# Reading a nanobody interface on a DUF4440 protein

Let's begin with the surface our nanobody covers. The target is a bacterial DUF4440 domain-containing protein, and the site spans helices, strands and neighboring loops. Much of it is hydrophobic, with serines, glutamines and an arginine among the nonpolar side chains.

Here is the target: MSADEVAIRQLIERWLQATRDGDVDAVLALMAPDVVFLVAGQPPMQGRDAFERSLRSVLAAHAIESTSTIEEVVVAGDLAYCRTQLAVTIISKHGQLPLQRTGHTLSILRTQDGVWRLTRDANLLGSPA

And here is the starting nanobody: EVQLVESGGGLVQPGGSLRLSCAASGFTLHNYAMSWVRQAPGKGLEWIGRIKAFGDTDYNPSLKSLVTISRDNSKNTLYLQMNSLRAEDTATYYCARSEEYFYGYDLSPSDNPDYWGQGTTVTVSS

Modelled complex:
């Protein structure tokens, strides 16, 4: 396993842990300022600031837990992609039932000066079957 | 199989109140956005409102003071409470399910329902 592949796998693990901990700044540090998130049936979410607003809004009333299986990591120079099976559980702080979403994601990462960051993300998460 | 079955329709006098039910089966209602939509005779569909998976509600501004949407987790059932009914509220009332997708970590309903009930008819008449 290459050093770049190790770094990308650690980035994904860091993302999940920071989200579990509610550490918004740590999550944001893992993405490029011009990151784009693609979501089924929605306009693209553009920019780190838009993602921050969404994450802080959810964390105000919920905790977020997730599990992932990284299915592949492919590195080509300063660009990489990562395909993951992901399950996310949104847990209410106010006693409502938890909400679950599962599915695949595809992430595009780029390195600059030896630091990998998420630059594009597509998620196919939906309600459990 | 996903099913939505509306009930509670019927004849009601002007000024009256009525609560409609939408029994859901084949899925957990709380994972989805659920909407009420009505169709008066000879008219198009009119959106009434919805309850999102996190429990927030949106209403058609013209109906907001007259309706309340709620749900009961233990019965997997959606409700529409209607008050101060008028002759123009005569319609077939449908419940509908929409998937919610992450937008960031927030959930946002699809604009397009994936399942509809068969409807229940409300007639408001003296």
């Amino acid at each position: 396993m290459s050093a770049d592949e190790v770094a990308i796998r650690q980035l994904i693990e860091r993302w999940l842990q920071a989200t579990r901990d509610g550490d918004v700044d740590a999550v944001l540090a893992l993405m490029a300022p011009d990151v784009v998130f693609l979501v089924a049936g929605q306009p693209p979410m553009q920019g780190r600031d838009a993602f921050e607003r969404s994450l802080r809004s959810v964390l105000a009333a919920h905790a977020i837990e997730s599990t992932s299986t990284i299915e592949e990591v492919v590195v080509a120079g300063d660009l990489a992609y990562c395909r993951t099976q992901l399950a996310v559980t949104i847990i209410s702080k106010h006693g409502q039932l938890p909400l679950q979403r599962t599915g695949h994601t595809l992430s595009i990462l780029r390195t600059q000066d030896g630091v990998w960051r998420l630059t594009r993300d597509a998620n196919l998460l939906g309600s459990p079957a | 199989e996903v099913q939505l079955v509306e009930s509670g329709g019927g004849l009601v006098q002007p000024g009256g109140s009525l609560r409609l039910s939408c029994a859901a089966s084949g899925f957990t209602l709380h994972n989805y956005a659920m909407s009420w939509v009505r169709q008066a005779p000879g008219k198009g569909l009119e959106w009434i409102g919805r309850i999102k998976a996190f429990g927030d509600t949106d209403y058609n501004p013209s109906l907001k003071s007259l309706v309340t949407i709620s749900r009961d987790n233990s019965k997997n059932t959606l409700y529409l409470q209607m008050n101060s009914l008028r002759a123009e509220d005569t319609a077939t009332y449908y419940c509908a399910r929409s998937e919610e997708y992450f937008y960031g970590y927030d959930l946002s309903p699809s604009d397009n329902p994936d399942y509809w009930g068969q409807g229940t008819t409300v007639t408001v008449s003296s």

We number residues sequentially along each chain, without an antibody numbering scheme. Every structure and every change in binding we discuss is a prediction, and none has been measured. Each variant is compared with the template, the best design up to that point.

## 1. G104→K

We start in the binder's CDR3 with G104→K, which is predicted to impair binding. The glycine lies in light contact with target M45, F51 and S54. With lysine there, the nanobody cannot be placed reliably. A long, charged side chain probably fits poorly against this largely nonpolar patch, and we keep glycine.

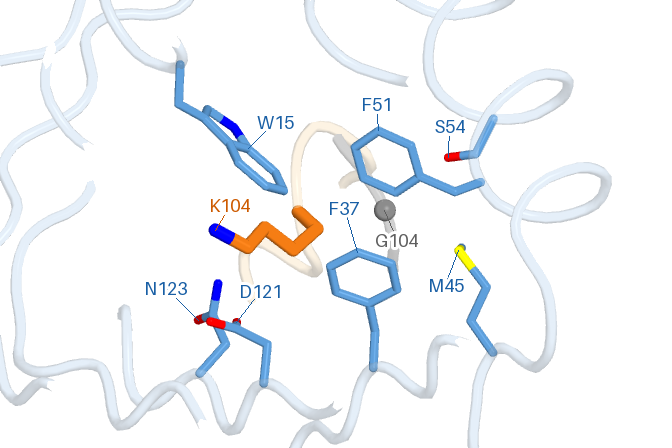
G104→K near target W15, F37, M45, F51 and S54, with the old side chain gray, the new one orange and target residues blue. Dashes in these pictures mark polar contacts in a single prediction; a bond that most other predictions lack is treated as absent in the text.

## 2. D106→Y

Two residues along, D106→Y is expected to give a weaker binder. Aspartate rests against target V58 and hydrogen-bonds through its backbone to target S54. Tyrosine touches both and reaches target M45, but the bond disappears, and binder Y105 trades packing against target V58 for W15. The added bulk may unsettle the loop.

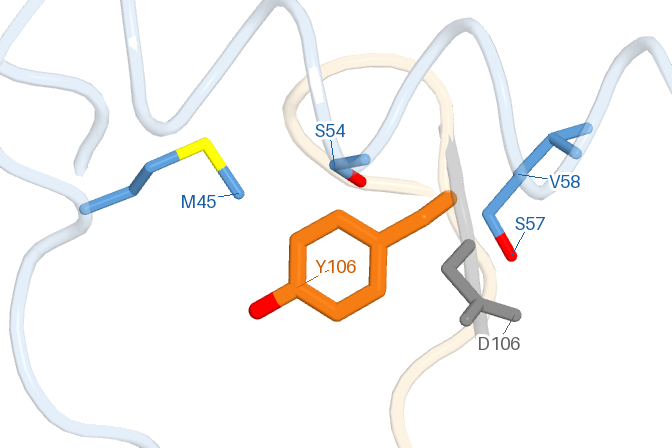
D106→Y with target M45, S54, S57 and V58.

## 3. G104→L

Back at the glycine, G104→L is disfavored by the calculation. Leucine ought to suit the chemistry of target M45 and F51, which glycine only grazes, yet no dependable binding arrangement emerges. So charge alone is unlikely to explain the lysine result. Space or backbone flexibility seems the likelier limit.

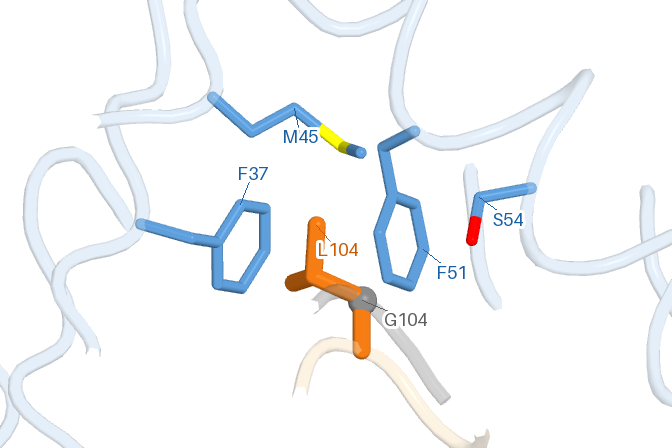
G104→L with target F37, M45, F51 and S54.

## 4. Y32→V

Over in CDR1, Y32→V leaves predicted binding about the same. The tyrosine lies against S127 in the target's C-terminal tail, while the shorter valine scarcely reaches it. That contact apparently contributes little, and the template stays as it is.

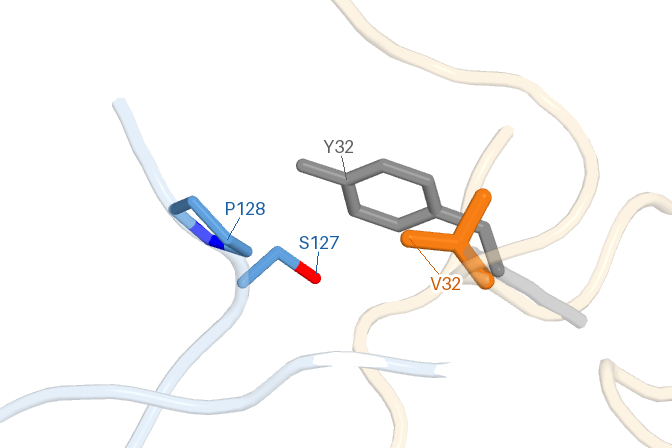
Y32→V beside target S127 and P128.

## 5. G104→M

With G104→M in CDR3, the predicted effect is negative. Methionine is unbranched and adaptable, but once it replaces the glycine beside target M45, F51 and S54, the modelled complex becomes uncertain. Lysine, leucine and methionine all behave alike, suggesting that this bend has no room for a sizeable side chain or needs glycine's backbone freedom.

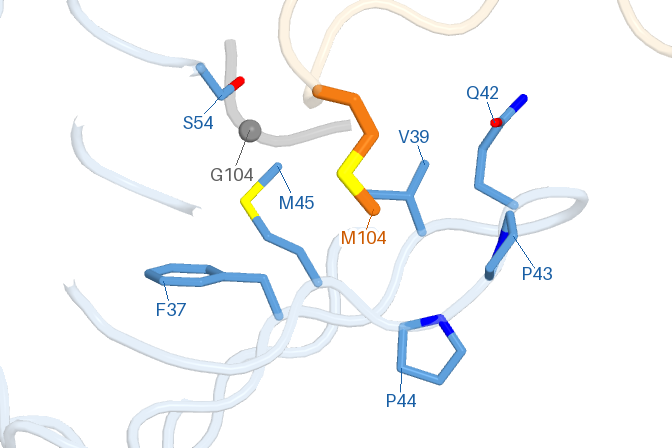
G104→M with target F37, V39, Q42, M45 and S54.

## 6. S108→L

Farther along CDR3, S108→L is predicted to improve binding. Serine hydrogen-bonds to Q42 in a target loop. Leucine gives up that bond and lies against the glutamine, while binder L107 gains contact with target L99. A hydrogen bond that competes with water is often worth little, so extra packing may more than repay it. We carry L108 forward in the template.

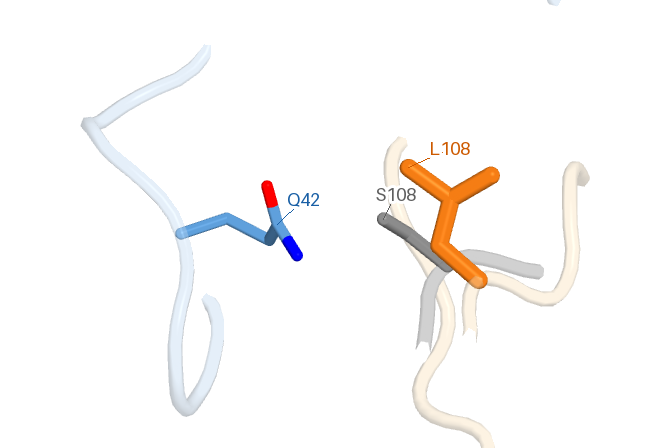
S108→L beside target Q42.

## 7. D106→I

For D106→I in CDR3, predicted binding is much weaker. Where aspartate meets target S54 and V58, isoleucine yields no trustworthy arrangement to inspect. It is nonpolar and branches close to the backbone, and either property might disturb the loop's approach to the target helix.

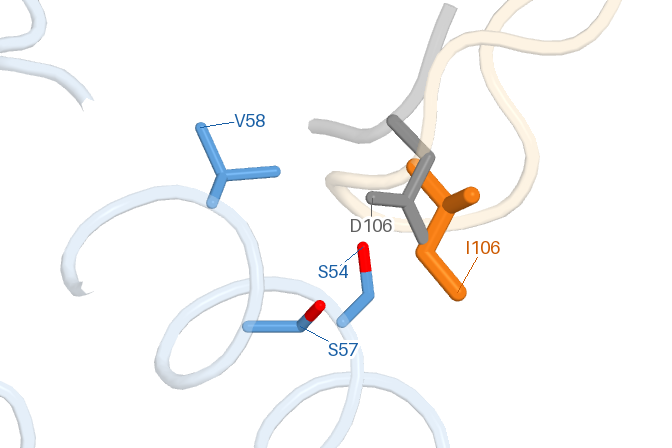
D106→I laid onto the template's pose, with target S54, S57 and V58.

## 8. Y32→F

Y32→F in CDR1 makes no appreciable difference to predicted binding. Phenylalanine lacks the hydroxyl but leans on target S127 just as tyrosine does. Taken with valine, this suggests that neither the hydroxyl nor the ring is essential. The template keeps tyrosine.

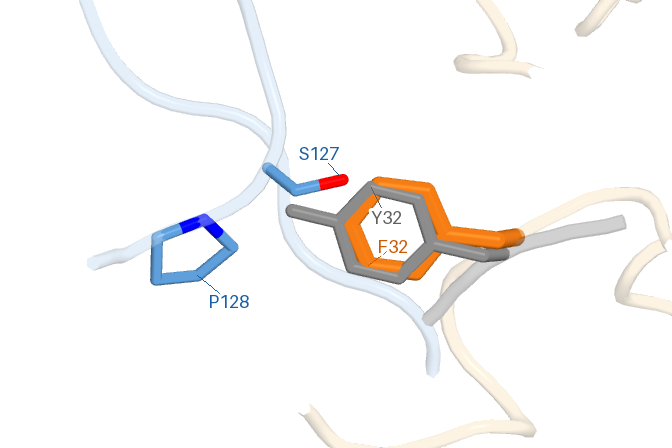
Y32→F beside target S127 and P128.

## 9. Y101→R

Now Y101→R in the binder's CDR3, which is favored by the calculation. Tyrosine sits against target A40, whereas arginine hydrogen-bonds to the backbone of target L125. Elsewhere, binder E99 loses a salt bridge to the target's own R101, and binder Y103 and D106 lose contact with target V39 and V58, respectively. A long donor side chain reaching a backbone carbonyl plausibly outweighs those losses. The arginine joins the template.

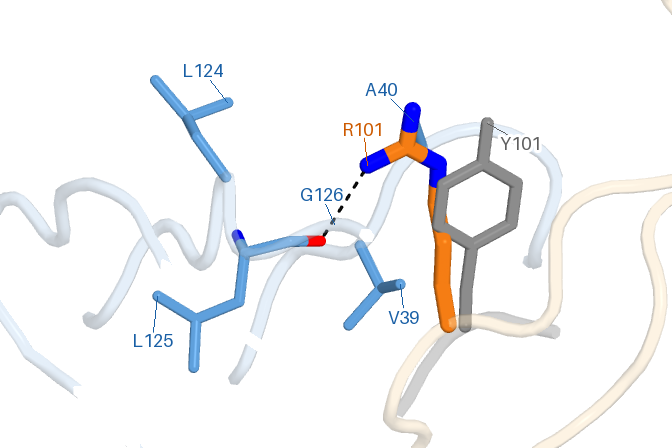
Y101→R with target V39, A40, L124, L125 and G126.

## 10. E99→L

Near the start of CDR3, E99→L is predicted to impair binding. Glutamate hydrogen-bonds to both the backbone and side chain of target S127. Leucine can do neither, and touches target R101 and G126 instead. CDR1 gains contact with target P128, but binder E100 loses its salt bridge to target R101, and binder D106 a bond to target S54. The new packing seems a poor exchange for these polar links.

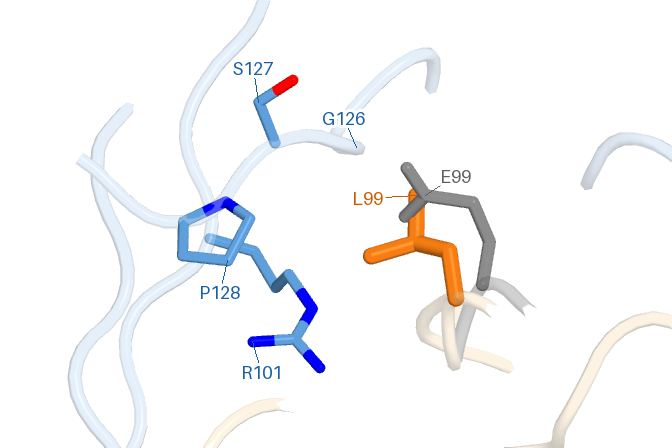
E99→L with target R101, G126, S127 and P128.

## 11. Y105→M

In the middle of CDR3, Y105→M has a neutral predicted effect. Tyrosine occupies a hydrophobic pocket and hydrogen-bonds to target W15. Methionine loses that bond and the contacts with target T19 and V88, but still meets target F51, L55, V58 and I64 and keeps the backbone bond to target S54. Nonpolar filling may therefore matter more than the hydroxyl. Tyrosine stays in the template.

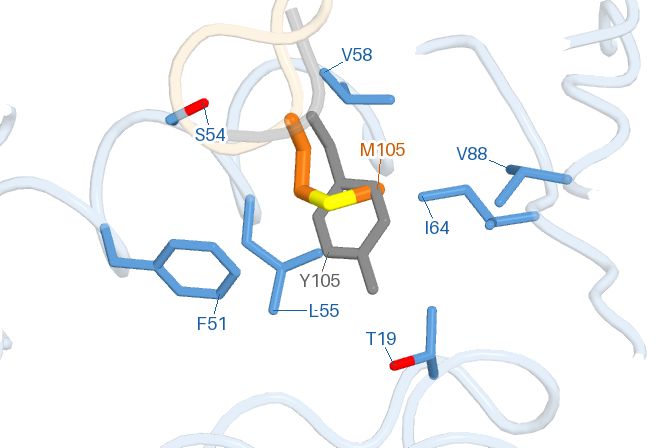
Y105→M among target T19, F51, S54, L55, V58, I64 and V88.

## 12. F54→I

Turning to CDR2, F54→I is expected to bind about as well as the template. The ring touches target H62, I90, Q96 and L99, while isoleucine retains only H62 and L99 and loses the backbone bond to Q96. CDR3 also adjusts, dropping bonds to target S54 and gaining contacts with target V39, Q42 and P43. These changes may cancel out, and we keep phenylalanine.

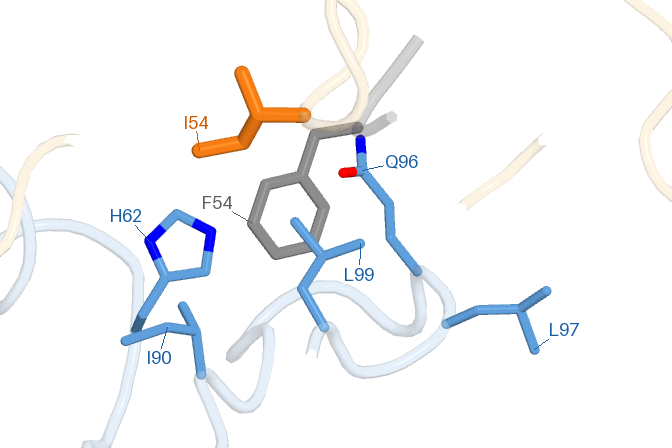
F54→I with target H62, I90, Q96, L97 and L99.

## 13. L107→F

L107→F in CDR3 is strongly disfavored by the calculation. Leucine nestles against L99 and R101 on a target strand, and with phenylalanine the nanobody has no convincing placement. Both side chains are hydrophobic, so we suspect shape: a broad, rigid ring may not fit where leucine does.

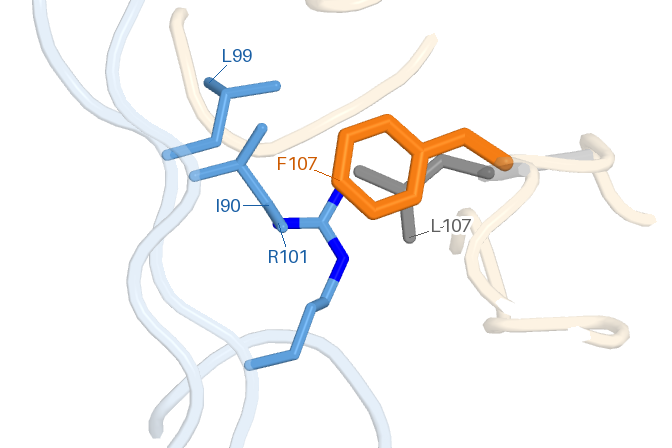
L107→F with target I90, L99 and R101.

## 14. D106→Y

We meet D106→Y again, now on a template carrying L108 and R101, and predicted binding is much weaker. Here aspartate bonds to target S54 through both backbone and side chain, and the tyrosine variant cannot be positioned with confidence. The penalty is larger than before, perhaps because this template relies more on that polar attachment.

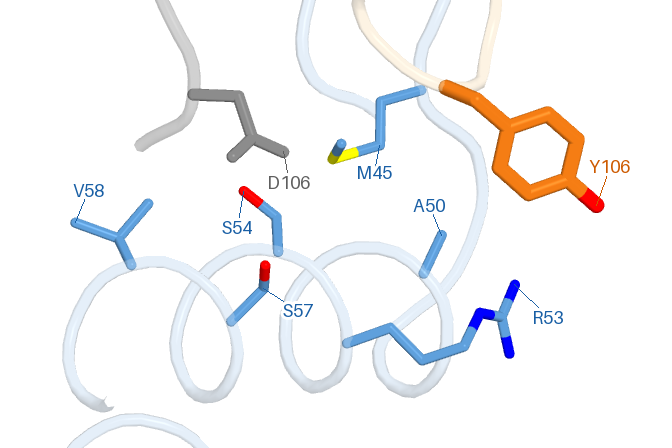
D106→Y laid onto the template's pose, with target M45, A50, R53, S54, S57 and V58.

## 15. E99→F

With E99→F in CDR3, we expect a weaker binder. The ring lies along target G126 and S127 but cannot reproduce glutamate's hydrogen bonds. Binder Y103 and D106 also lose bonds to target S54, although Y103 gains contacts with target V39 and P43. As with leucine, the target's tail appears to prefer a polar partner here.

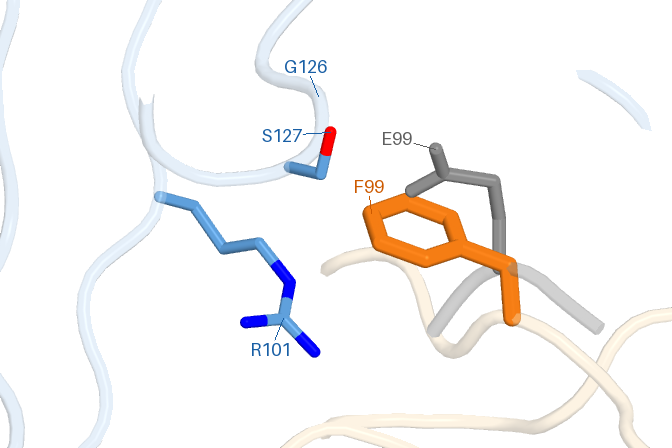
E99→F with target R101, G126 and S127.

## 16. Y105→H

For Y105→H in CDR3, the predicted effect is strongly negative. Tyrosine's pocket contacts and its bonds to target W15 and S54 vanish, leaving histidine against target M45 alone. Binder E100 also loses its salt bridge to target R101. Recall that methionine is tolerated: this pocket seems to need hydrophobic bulk, which a smaller, polar ring supplies poorly.

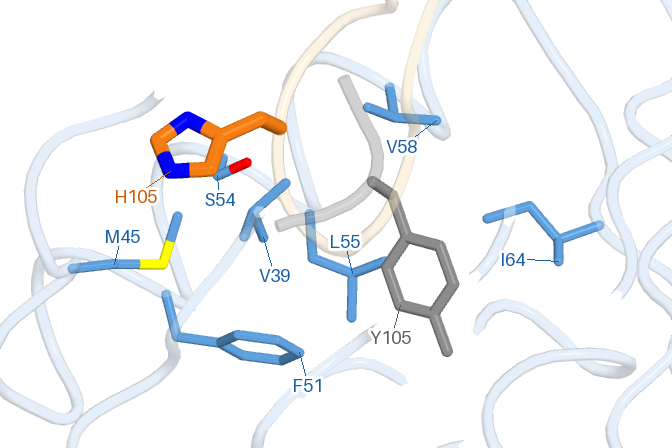
Y105→H with target V39, M45, F51, S54, L55, V58 and I64.

## 17. F102→L

F102→L, also in CDR3, is predicted to improve binding. Leucine keeps phenylalanine's contacts with target V88, I90 and R101, gives up target L125, and gains a backbone hydrogen bond to target N123. Binder Y103 picks up target V39 and P43, and binder L108 meets target Q42. The smaller side chain may let the loop settle closer, and we keep it.

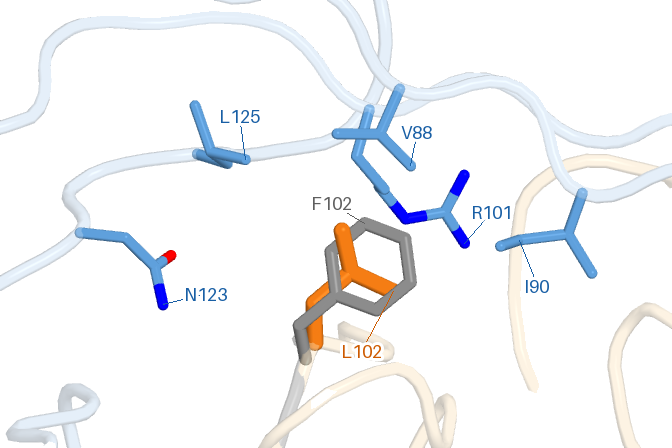
F102→L with target V88, I90, R101, N123 and L125.

## What this target wants

The best design overall combines S108→L, Y101→R and F102→L, and its predicted binding is much stronger than that of the starting nanobody.

Here is its sequence: EVQLVESGGGLVQPGGSLRLSCAASGFTLHNYAMSWVRQAPGKGLEWIGRIKAFGDTDYNPSLKSLVTISRDNSKNTLYLQMNSLRAEDTATYYCARSEERLYGYDLLPSDNPDYWGQGTTVTVSS

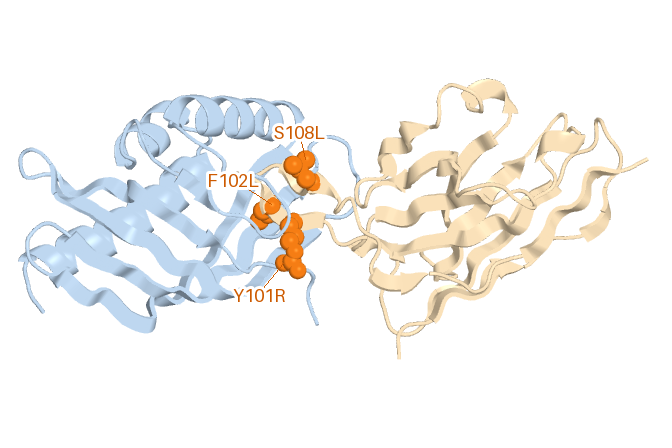
The whole final complex, with the target pale blue, the binder pale orange and side chains that differ from the start as orange spheres.

So what do the predictions favor? CDR3 carries most of the interface, and it needs hydrophobic side chains of suitable shape. That means leucine at binder positions 102 and 107 against the target's strands, leucine at 108 beside target Q42, and tyrosine or methionine at 105 in the hydrophobic pocket. Binder Y103 covers the target loop around Q42 and M45, though no variant tests it.

Around that packing, the predictions favor polar attachments: binder E99 to target S127, binder R101 to the backbone of target L125, and binder D106 to target S54. Binder positions 32 and 54, outside CDR3, tolerate the hydrophobic replacements tried.

Finally, the calculations argue for keeping glycine at binder position 104, and against leucine or phenylalanine at 99, histidine at 105, isoleucine or tyrosine at 106, and phenylalanine at 107. Even on this hydrophobic surface, extra bulk tends to be disfavored where it may crowd the loop or displace the acidic residues that appear to hold it in place.